# Nanobody variants against copper resistance protein CopC

Target, copper resistance protein CopC from an unclassified Alteromonas: MAIVAGFSQQVLAHVSVTDTTPEDNAMLMASPENVSLTFSKASRVAKLTMKNSQGEKLETDFSPTKEAVVNFTLPISKLNPDTYTVDVTFFGEDGHKMKHSFSFMVH

Starting nanobody, numbered sequentially along the chain: QVQLQESGGGLVQPGGSLRLSCAASGRTDGTLVVSWFRQAPGKEREFVAVAVWSDGKTFYADSVQGRFTVSRDDAKNTVYLQMNSLKPEDTAVYYCAIFDRIGPHRIKAYWGQGTQVTVSS

The predicted pose of the binder on its target:
């Protein structure tokens, strides 16, 4: 057991994103079939936008979730080689609005 | 601001070799990868090769695997693409690109102007 002196992880009052697919800063050799997020607690996803390097918003089949989920996955159309940024707005069960962003490269 | 300039393109016979250079200026600590792409007339730009800046790992498109090699000279801030066993199908404008992290969750691509490679009898 490692001893970690002086460090403690505070319990957050808000939900956080614990994982994304693609991972932030990922280099992909092919277009991903989906984008996904995993939340520390079940959350409602209210908005998701994806933009290319020119800031153009991509069309997706996103619709807000009806129920809180721990894992959210959005299938996406084939992406051309470029960089992409995904911006997500979500709400915890306590109603706090939160945002998360991640970016990846498609080769 | 990052600026890239490719050089080394030209006309070569099938089976020949060329080495492309990508001279970078203004590169920052944010560089994630340096990549080579190519675009033939009437076709979409396609991936050729990439080097991960931090550990030097490289990846190649299937069509060039075993024939092309990426390398770099950090003292000259230059990335190279050694192209061997060239085929007419390799004819294209070749571009280098640097992908930099420029902020939390933001990546920016910088592109060179391209250098023409023509493989013909």
């Amino acid at each position: 057991m490692a001893i970690v002196a002086g460090f403690s992880q505070q319990v957050l009052a808000h939900v956080s994103v614990t994982d994304t697919t693609p991972e932030d800063n990922a280099m992909l050799m092919a277009s991903p079939e989906n984008v996904s997020l995993t939340f520390s607690k079940a959350s409602r996803v209210a908005k998701l936008t994806m933009k290319n390097s020119q800031g153009e918003k991509l069309e997706t089949d996103f619709s807000p979730t009806k129920e809180a989920v721990v894992n959210f996955t959005l299938p996406i159309s084939k992406l051309n080689p470029d960089t992409y940024t995904v911006d997500v707005t979500f709400f915890g069960e306590d109603g706090h609005k939160m945002k998360h962003s991640f970016s990846f490269m498609v080769h | 601001q990052v600026q890239l300039q490719e050089s080394g393109g030209g006309l070569v016979q099938p089976g020949g070799s060329l080495r492309l250079s990508c001279a970078a200026s203004g590169r920052t600590d944010g560089t994630l990868v340096v990549s080579w792409f190519r675009q033939a007339p009437g076709k979409e730009r396609e991936f050729v090769a990439v080097a991960v800046w931090s550990d030097g790992k490289t990846f190649y498109a299937d069509s060039v695997q075993g024939r092309f090699t990426v390398s770099r000279d950090d003292a000259k801030n230059t990335v190279y693409l050694q192209m061997n066993s060239l085929k007419p199908e390799d004819t294209a404008v070749y571009y280098c690109a640097i992908f930099d992290r420029i902020g939390p969750h933001r990546i920016k691509a910088y592109w060179g102007q391209g250098t023409q490679v023509t493989v013909s009898s």

All structures, and all judgments of whether a mutation strengthened, weakened or preserved binding, were computed rather than measured.

## CDR1 and CDR3 at the target's strands

Put simply, L32R, S35Y and I107Y together were predicted to make the binder hold the target far less tightly. In the starting design, L32 in CDR1 had rested on the target's N25 and M105, and S35 had hydrogen-bonded to the target's H107. I107 in CDR3 had lain across the target's N25, T83, S103, F104 and M105. The variant could not be placed reliably. Its larger side chains may have crowded the interface, but none could be blamed individually.

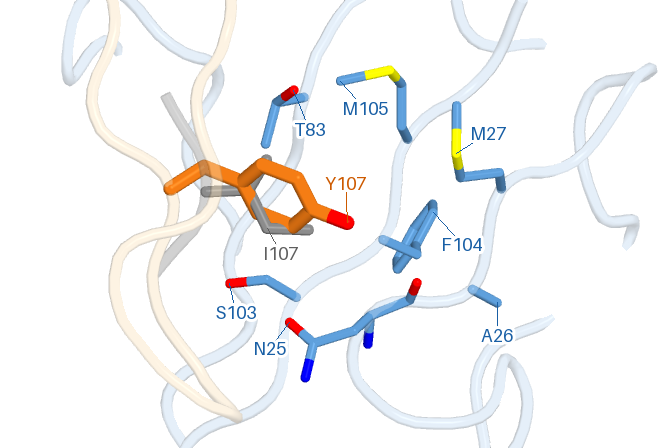
I107Y beside target residues including N25, T83, S103, F104 and M105, with the old side chain gray, the new one orange and the target's residues blue. Throughout, dashed lines are the polar contacts of just the one model drawn; some don't hold up in repeat predictions, and the text doesn't count them.

L32P alone gave a binder predicted to be far better than the running best, which was still the starting design. Proline gave up leucine's contacts with the target's N25 and M105, and the binder's R106 lost its salt bridge to the target's D87. In exchange, the binder's F99 reached the target's D82, while its R101 hydrogen-bonded to the N25 backbone and leaned on M105. The benefit therefore seemed indirect, perhaps from a stiffer CDR1 letting CDR3 settle differently. L32P was carried forward.

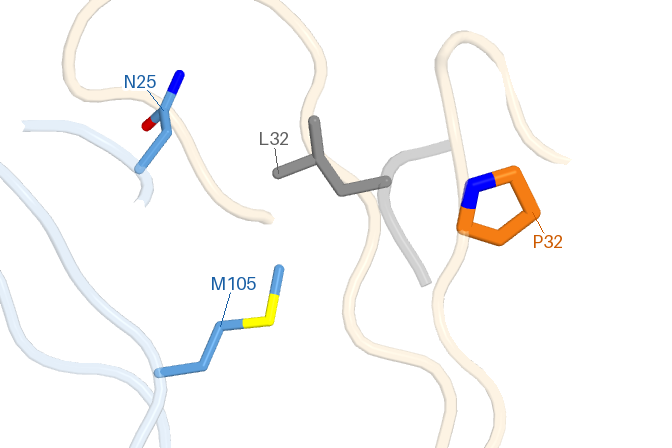
L32P with the target's N25 and M105.

Swapping in I107L left a much weaker predicted binder. Isoleucine had covered the target's N25, T83 and the stretch from S103 to M105, whereas the leucine variant had no dependable placement. The two side chains are equally large and similarly hydrophobic, so their different branching presumably mattered in this version of the loop.

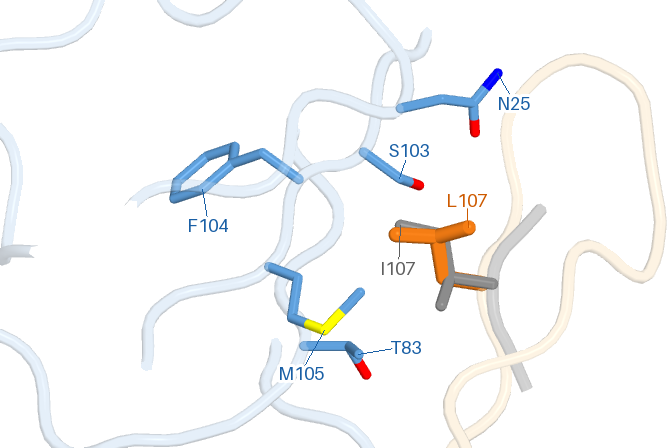
I107L with the target's N25, T83, S103, F104 and M105.

Following A109I, the target was expected to be bound far worse than by the running best. A109 in CDR3 had only grazed the target's S53 and T83, and no trustworthy complex emerged with isoleucine. A bulky, beta-branched residue may have lacked room there.

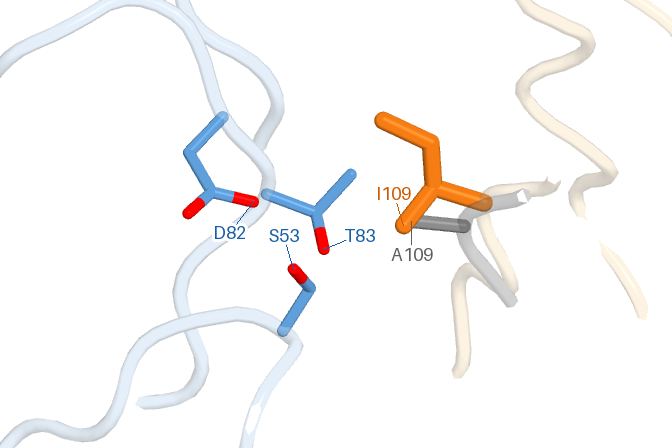
A109I with the target's S53, D82 and T83.

The predicted affinity of the P32L, D100S and I107L variant came out ahead of the running best. The restored L32 touched the target's M105, and the binder's position 100 had no steady target contact as either aspartate or serine. L107 kept the target's T83, S103 and F104, released N25 and M105, and added a backbone hydrogen bond to T83. The binder's A109 gained a backbone hydrogen bond to the target's S53, while its V33 left M27 and its R101 largely withdrew from N25.

CDR3 appeared to have shifted toward T83 and S53. Since I107L alone had been predicted to hurt, its effect evidently depended on the residue at 32, at 100 or both. This variant became the running best.

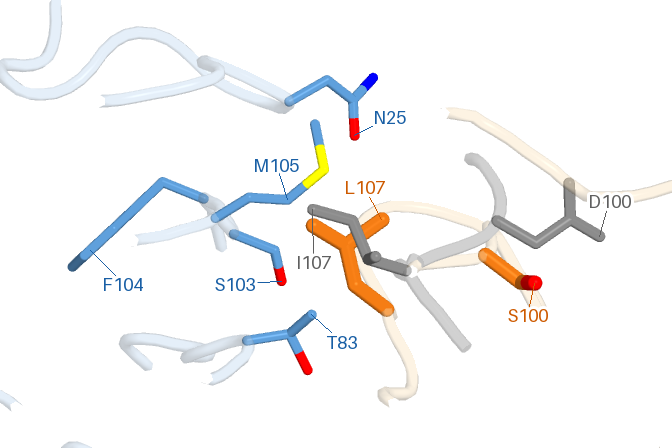
I107L and D100S with the target's N25, T83, S103, F104 and M105.

## Binder position 99 and the target's M105 and H107

Put simply, F99Y was predicted to leave the binder sticking about as well as before. F99 in CDR3 had nestled against the target's D82, T83, M105 and H107. Tyrosine preserved these contacts and added hydrogen bonds to the backbone of the target's D82 and V106. Those bonds may only have repaid the cost of taking a hydroxyl out of water. The running best kept F99.

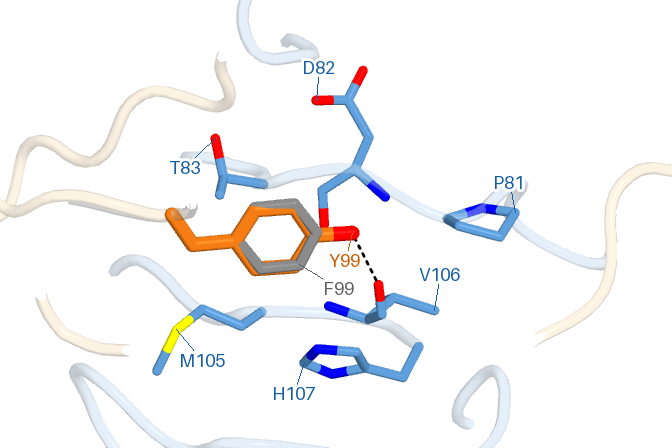
F99Y with the target's P81, D82, T83, M105, V106 and H107.

L32G, V50P and F99W together made what was likely a far poorer binder than the running best. L32 had touched the target's M105, V50 in CDR2 had met its M27 and H107, and F99 had occupied the site beside D82 and T83. The modelling found no convincing arrangement for the variant. Glycine removes a side chain, proline can disrupt a strand and tryptophan needs more space, so any of them could have contributed.

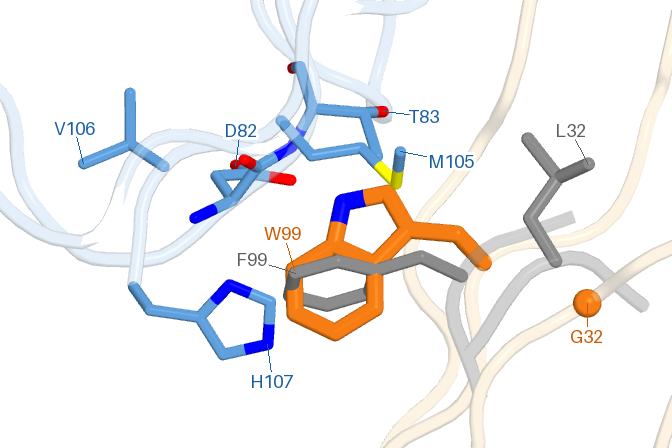
F99W and L32G, with the variant laid onto the earlier design's pose, near the target's D82, T83, M105, V106 and H107.

Swapping in V33L, F59Y and F99W also gave a much weaker predicted binder. V33 in CDR1 and F99 had both leaned on the target's M105, and F59 in CDR2 on its M27. No reliable complex was obtained. Each replacement was larger than the original, which suggested crowding around the methionines without identifying the mutation responsible.

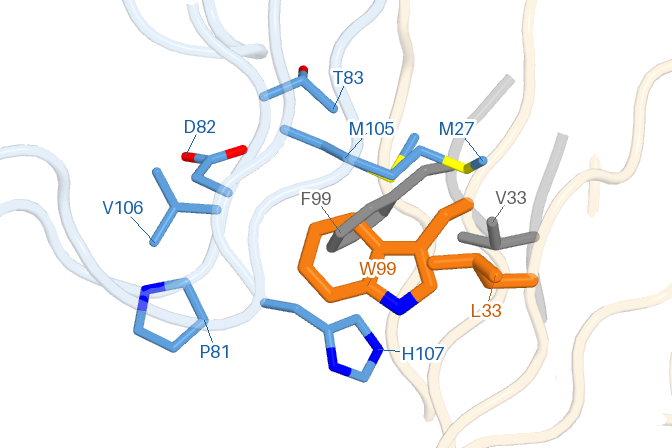
F99W and V33L with target residues including M27, D82, T83, M105 and H107.

Following F99I, binding was predicted to be far worse than with the running best. The variant's position on the target became uncertain. Isoleucine is hydrophobic, but it probably could not span the surface from the target's D82 to H107 as the longer, flat phenyl ring had.

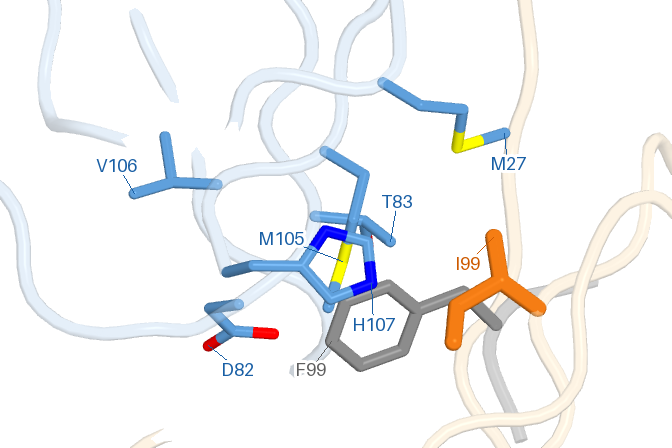
F99I with the target's M27, D82, T83, M105, V106 and H107.

## CDR3 between the target's D24 and S53

The computed affinity of the V33E, H105E and K108S variant fell far behind the running best. The binder's H105 had hydrogen-bonded to the target's D24 and the backbone of S101, and through its own backbone to S103. The binder's K108 had bonded to the target's S53 backbone, and its V33 had touched M105. The variant had no credible placement. One glutamate facing an aspartate and another beside a methionine both looked unfavorable, though their effects were not separated from each other or from K108S.

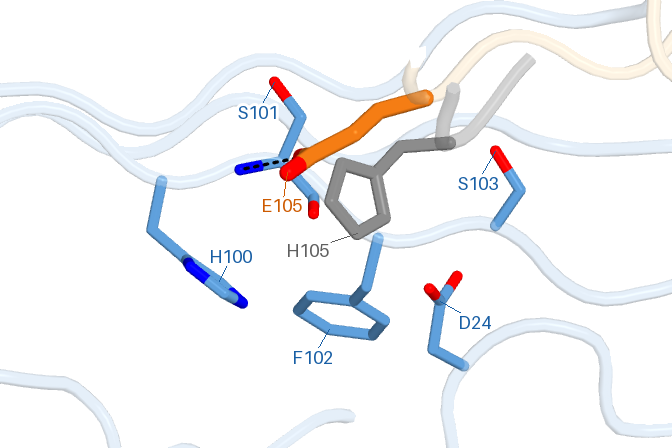
H105E with the target's D24, H100, S101, F102 and S103.

Put simply, R101P was predicted to loosen the binder's hold greatly. The arginine had only brushed the target's N25, and proline made no lasting contact. The binder's V33 picked up the target's M27 and its L107 picked up N25, but A109 lost its backbone bond to S53. With so little direct contact at stake, proline probably acted by changing the shape of CDR3.

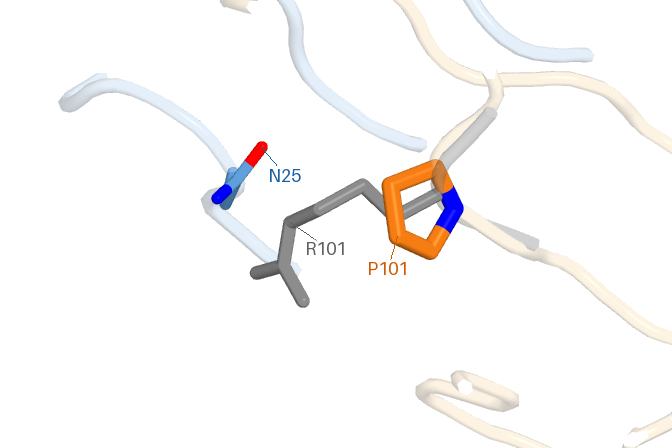
R101P with the target's N25.

V50G, K108I and A109R combined were likely far poorer for binding than the running best. V50 had contacted the target's M27 and H107, while K108 and A109 had both hydrogen-bonded to its S53. The complex could not be modelled with confidence. Glycine may have left a gap, and arginine may have been too large at 109, as isoleucine had seemed to be. Neither idea was tested alone in this design.

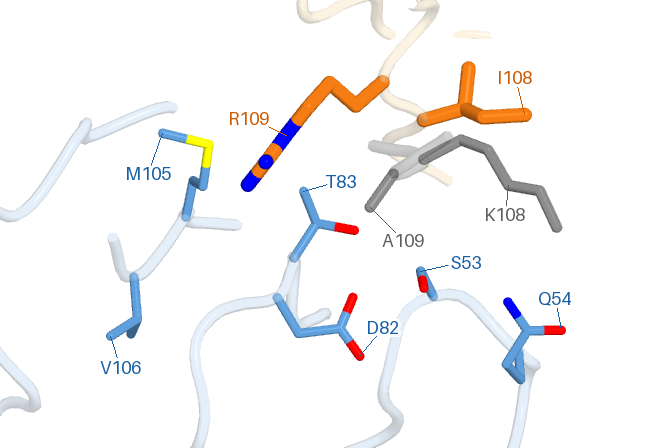
A109R and K108I with target residues including S53, Q54, D82 and T83.

Swapping isoleucine back in with L107I left a far weaker predicted binder. I107 retained the backbone bond to the target's T83 and the contacts with T83, S103 and F104, and it also reached M105. The binder's V33 and H105 gained the target's M27 and F102, respectively. However, the binder's A109 lost its bond to S53, and its framework residue W111 left the target's P81.

This single mutation showed that leucine mattered in the L32 and S100 background, the reverse of the preference seen with P32 and D100. It plausibly helped seat the end of CDR3 against the target's S53 and P81.

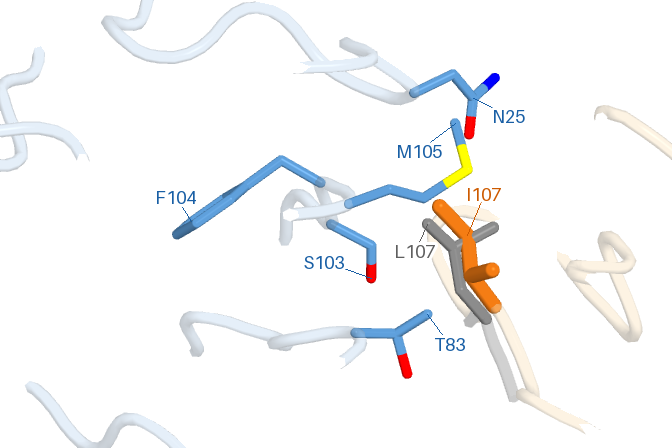
L107I with the target's N25, T83, S103, F104 and M105.

Following L107D, the target was expected to be held much more weakly than by the running best. Leucine had covered the target's T83, S103 and F104, and the aspartate variant found no well-defined position. A short, charged side chain was probably a poor match for this uncharged strand surface.

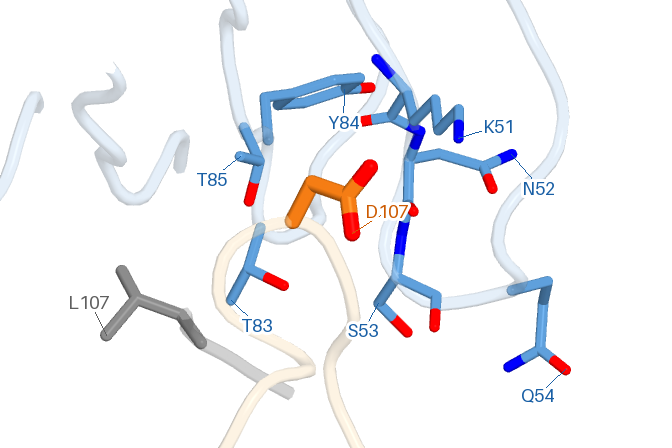
L107D, with the variant laid onto the earlier design's pose, near the target's K51 to Q54 and T83 to T85.

## CDR1, CDR2 and the patch around the target's M27

The predicted affinity of the V50M, F59G and R106Q variant came out far behind the running best. M50 kept valine's contacts with the target's M27 and H107 and added M29, but G59 lost the ring that had rested on M27. R106 had lain against the target's T85 and formed a salt bridge with D87, whereas Q106 only skimmed S103.

Elsewhere, the binder's V52 left M27, its V33 moved from M105 to M27, its L107 gained M105, and its A109 lost the bond to S53. The missing ring and charge were plausible causes, although the three mutations could not be disentangled.

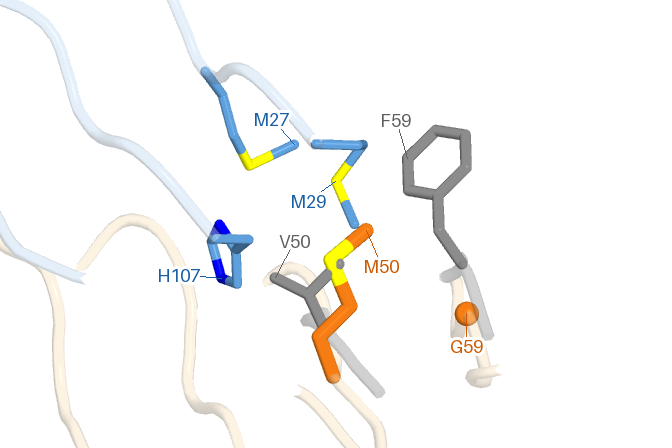
V50M and F59G with the target's M27, M29 and H107.

Put simply, V33P, D55N and F99W together were predicted to make the binder stick far less tightly. P33 touched the target's M27 instead of M105, and position 55 in CDR2 had no steady contact before or after. W99 kept the target's T83 and M105 but lost D82 and H107. The binder's L32 and F59 also came away from M105 and M27, and its framework E44 lost a salt bridge to the target's K78. These scattered losses suggested that the whole binder had shifted, through the larger ring, the proline or both.

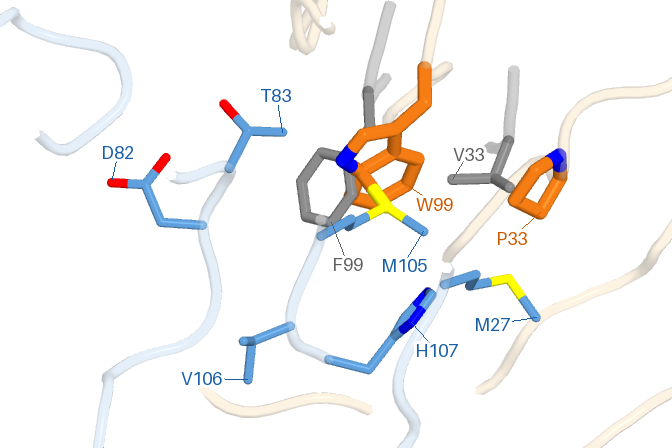
F99W and V33P with the target's M27, D82, T83, M105, V106 and H107.

F99L in the binder was likely far poorer than the running best. Phenylalanine's contacts with the target's D82, T83, M105 and H107 gave way to an uncertain complex. Alongside F99I and F99Y, this suggested that the site needed an aromatic ring and that hydrophobicity alone was insufficient.

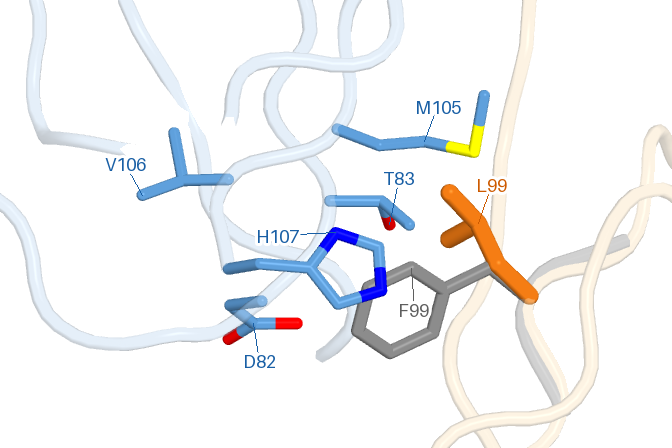
F99L, with the variant laid onto the earlier design's pose, near the target's D82, T83, M105, V106 and H107.

Swapping in V33F produced a much weaker predicted binder. Valine had sat against the target's M105, and the phenylalanine variant could not be positioned dependably. The ring was probably too large for a spot so near the binder's F99, which shared that methionine.

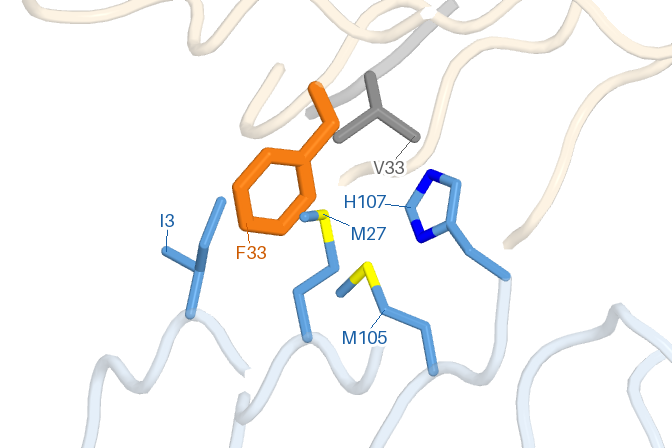
V33F with the target's I3, M27, M105 and H107.

## The whole interface

The best design overall came from the P32L, D100S and I107L variant. Because position 32 had returned to leucine, it differed from the start only by D100S and I107L. It was predicted to bind far better than the starting nanobody, with a confidently modelled interface.

Its sequence was: QVQLQESGGGLVQPGGSLRLSCAASGRTDGTLVVSWFRQAPGKEREFVAVAVWSDGKTFYADSVQGRFTVSRDDAKNTVYLQMNSLKPEDTAVYYCAIFSRIGPHRLKAYWGQGTQVTVSS

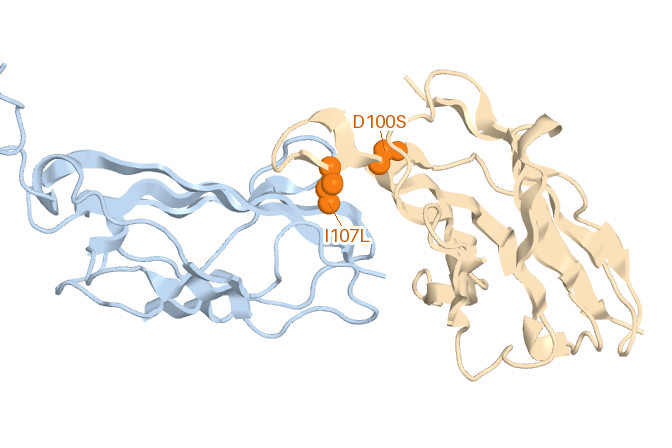
The whole final complex, with the target pale blue, the binder pale orange and the side chains that differ from the start as orange spheres.

## What the target wants from a binder

The predictions favored phenylalanine or tyrosine at binder position 99, against the target's D82, T83, M105 and H107. Leucine and isoleucine were disfavored there, as was every combination containing tryptophan. Position 107 needed a hydrophobic side chain over the target's T83, S103 and F104. Leucine was preferred alongside L32 and S100, but isoleucine alongside P32 and D100, so these positions are best chosen together.

The favored design kept small residues at binder positions 33 and 109, with V33 against the target's M105 and the A109 backbone bonded to S53. Its F47, V50, V52 and F59 covered the patch formed by the target's M27, M29 and H107, and its F37 and W111 met P81. Polar links, listed binder first, joined S35 to H107, H105 to D24, R106 to D87, K108 to S53 and E44 to K78. These supporting residues were mostly changed only in combinations or not at all, so their individual importance remained uncertain.

The predictions argued against bulk at binder positions 33 and 109, aspartate at 107 and proline at 101. Added contacts did not reliably improve predicted binding, and the favored design was one that kept CDR3 seated along the target from D24 to S53.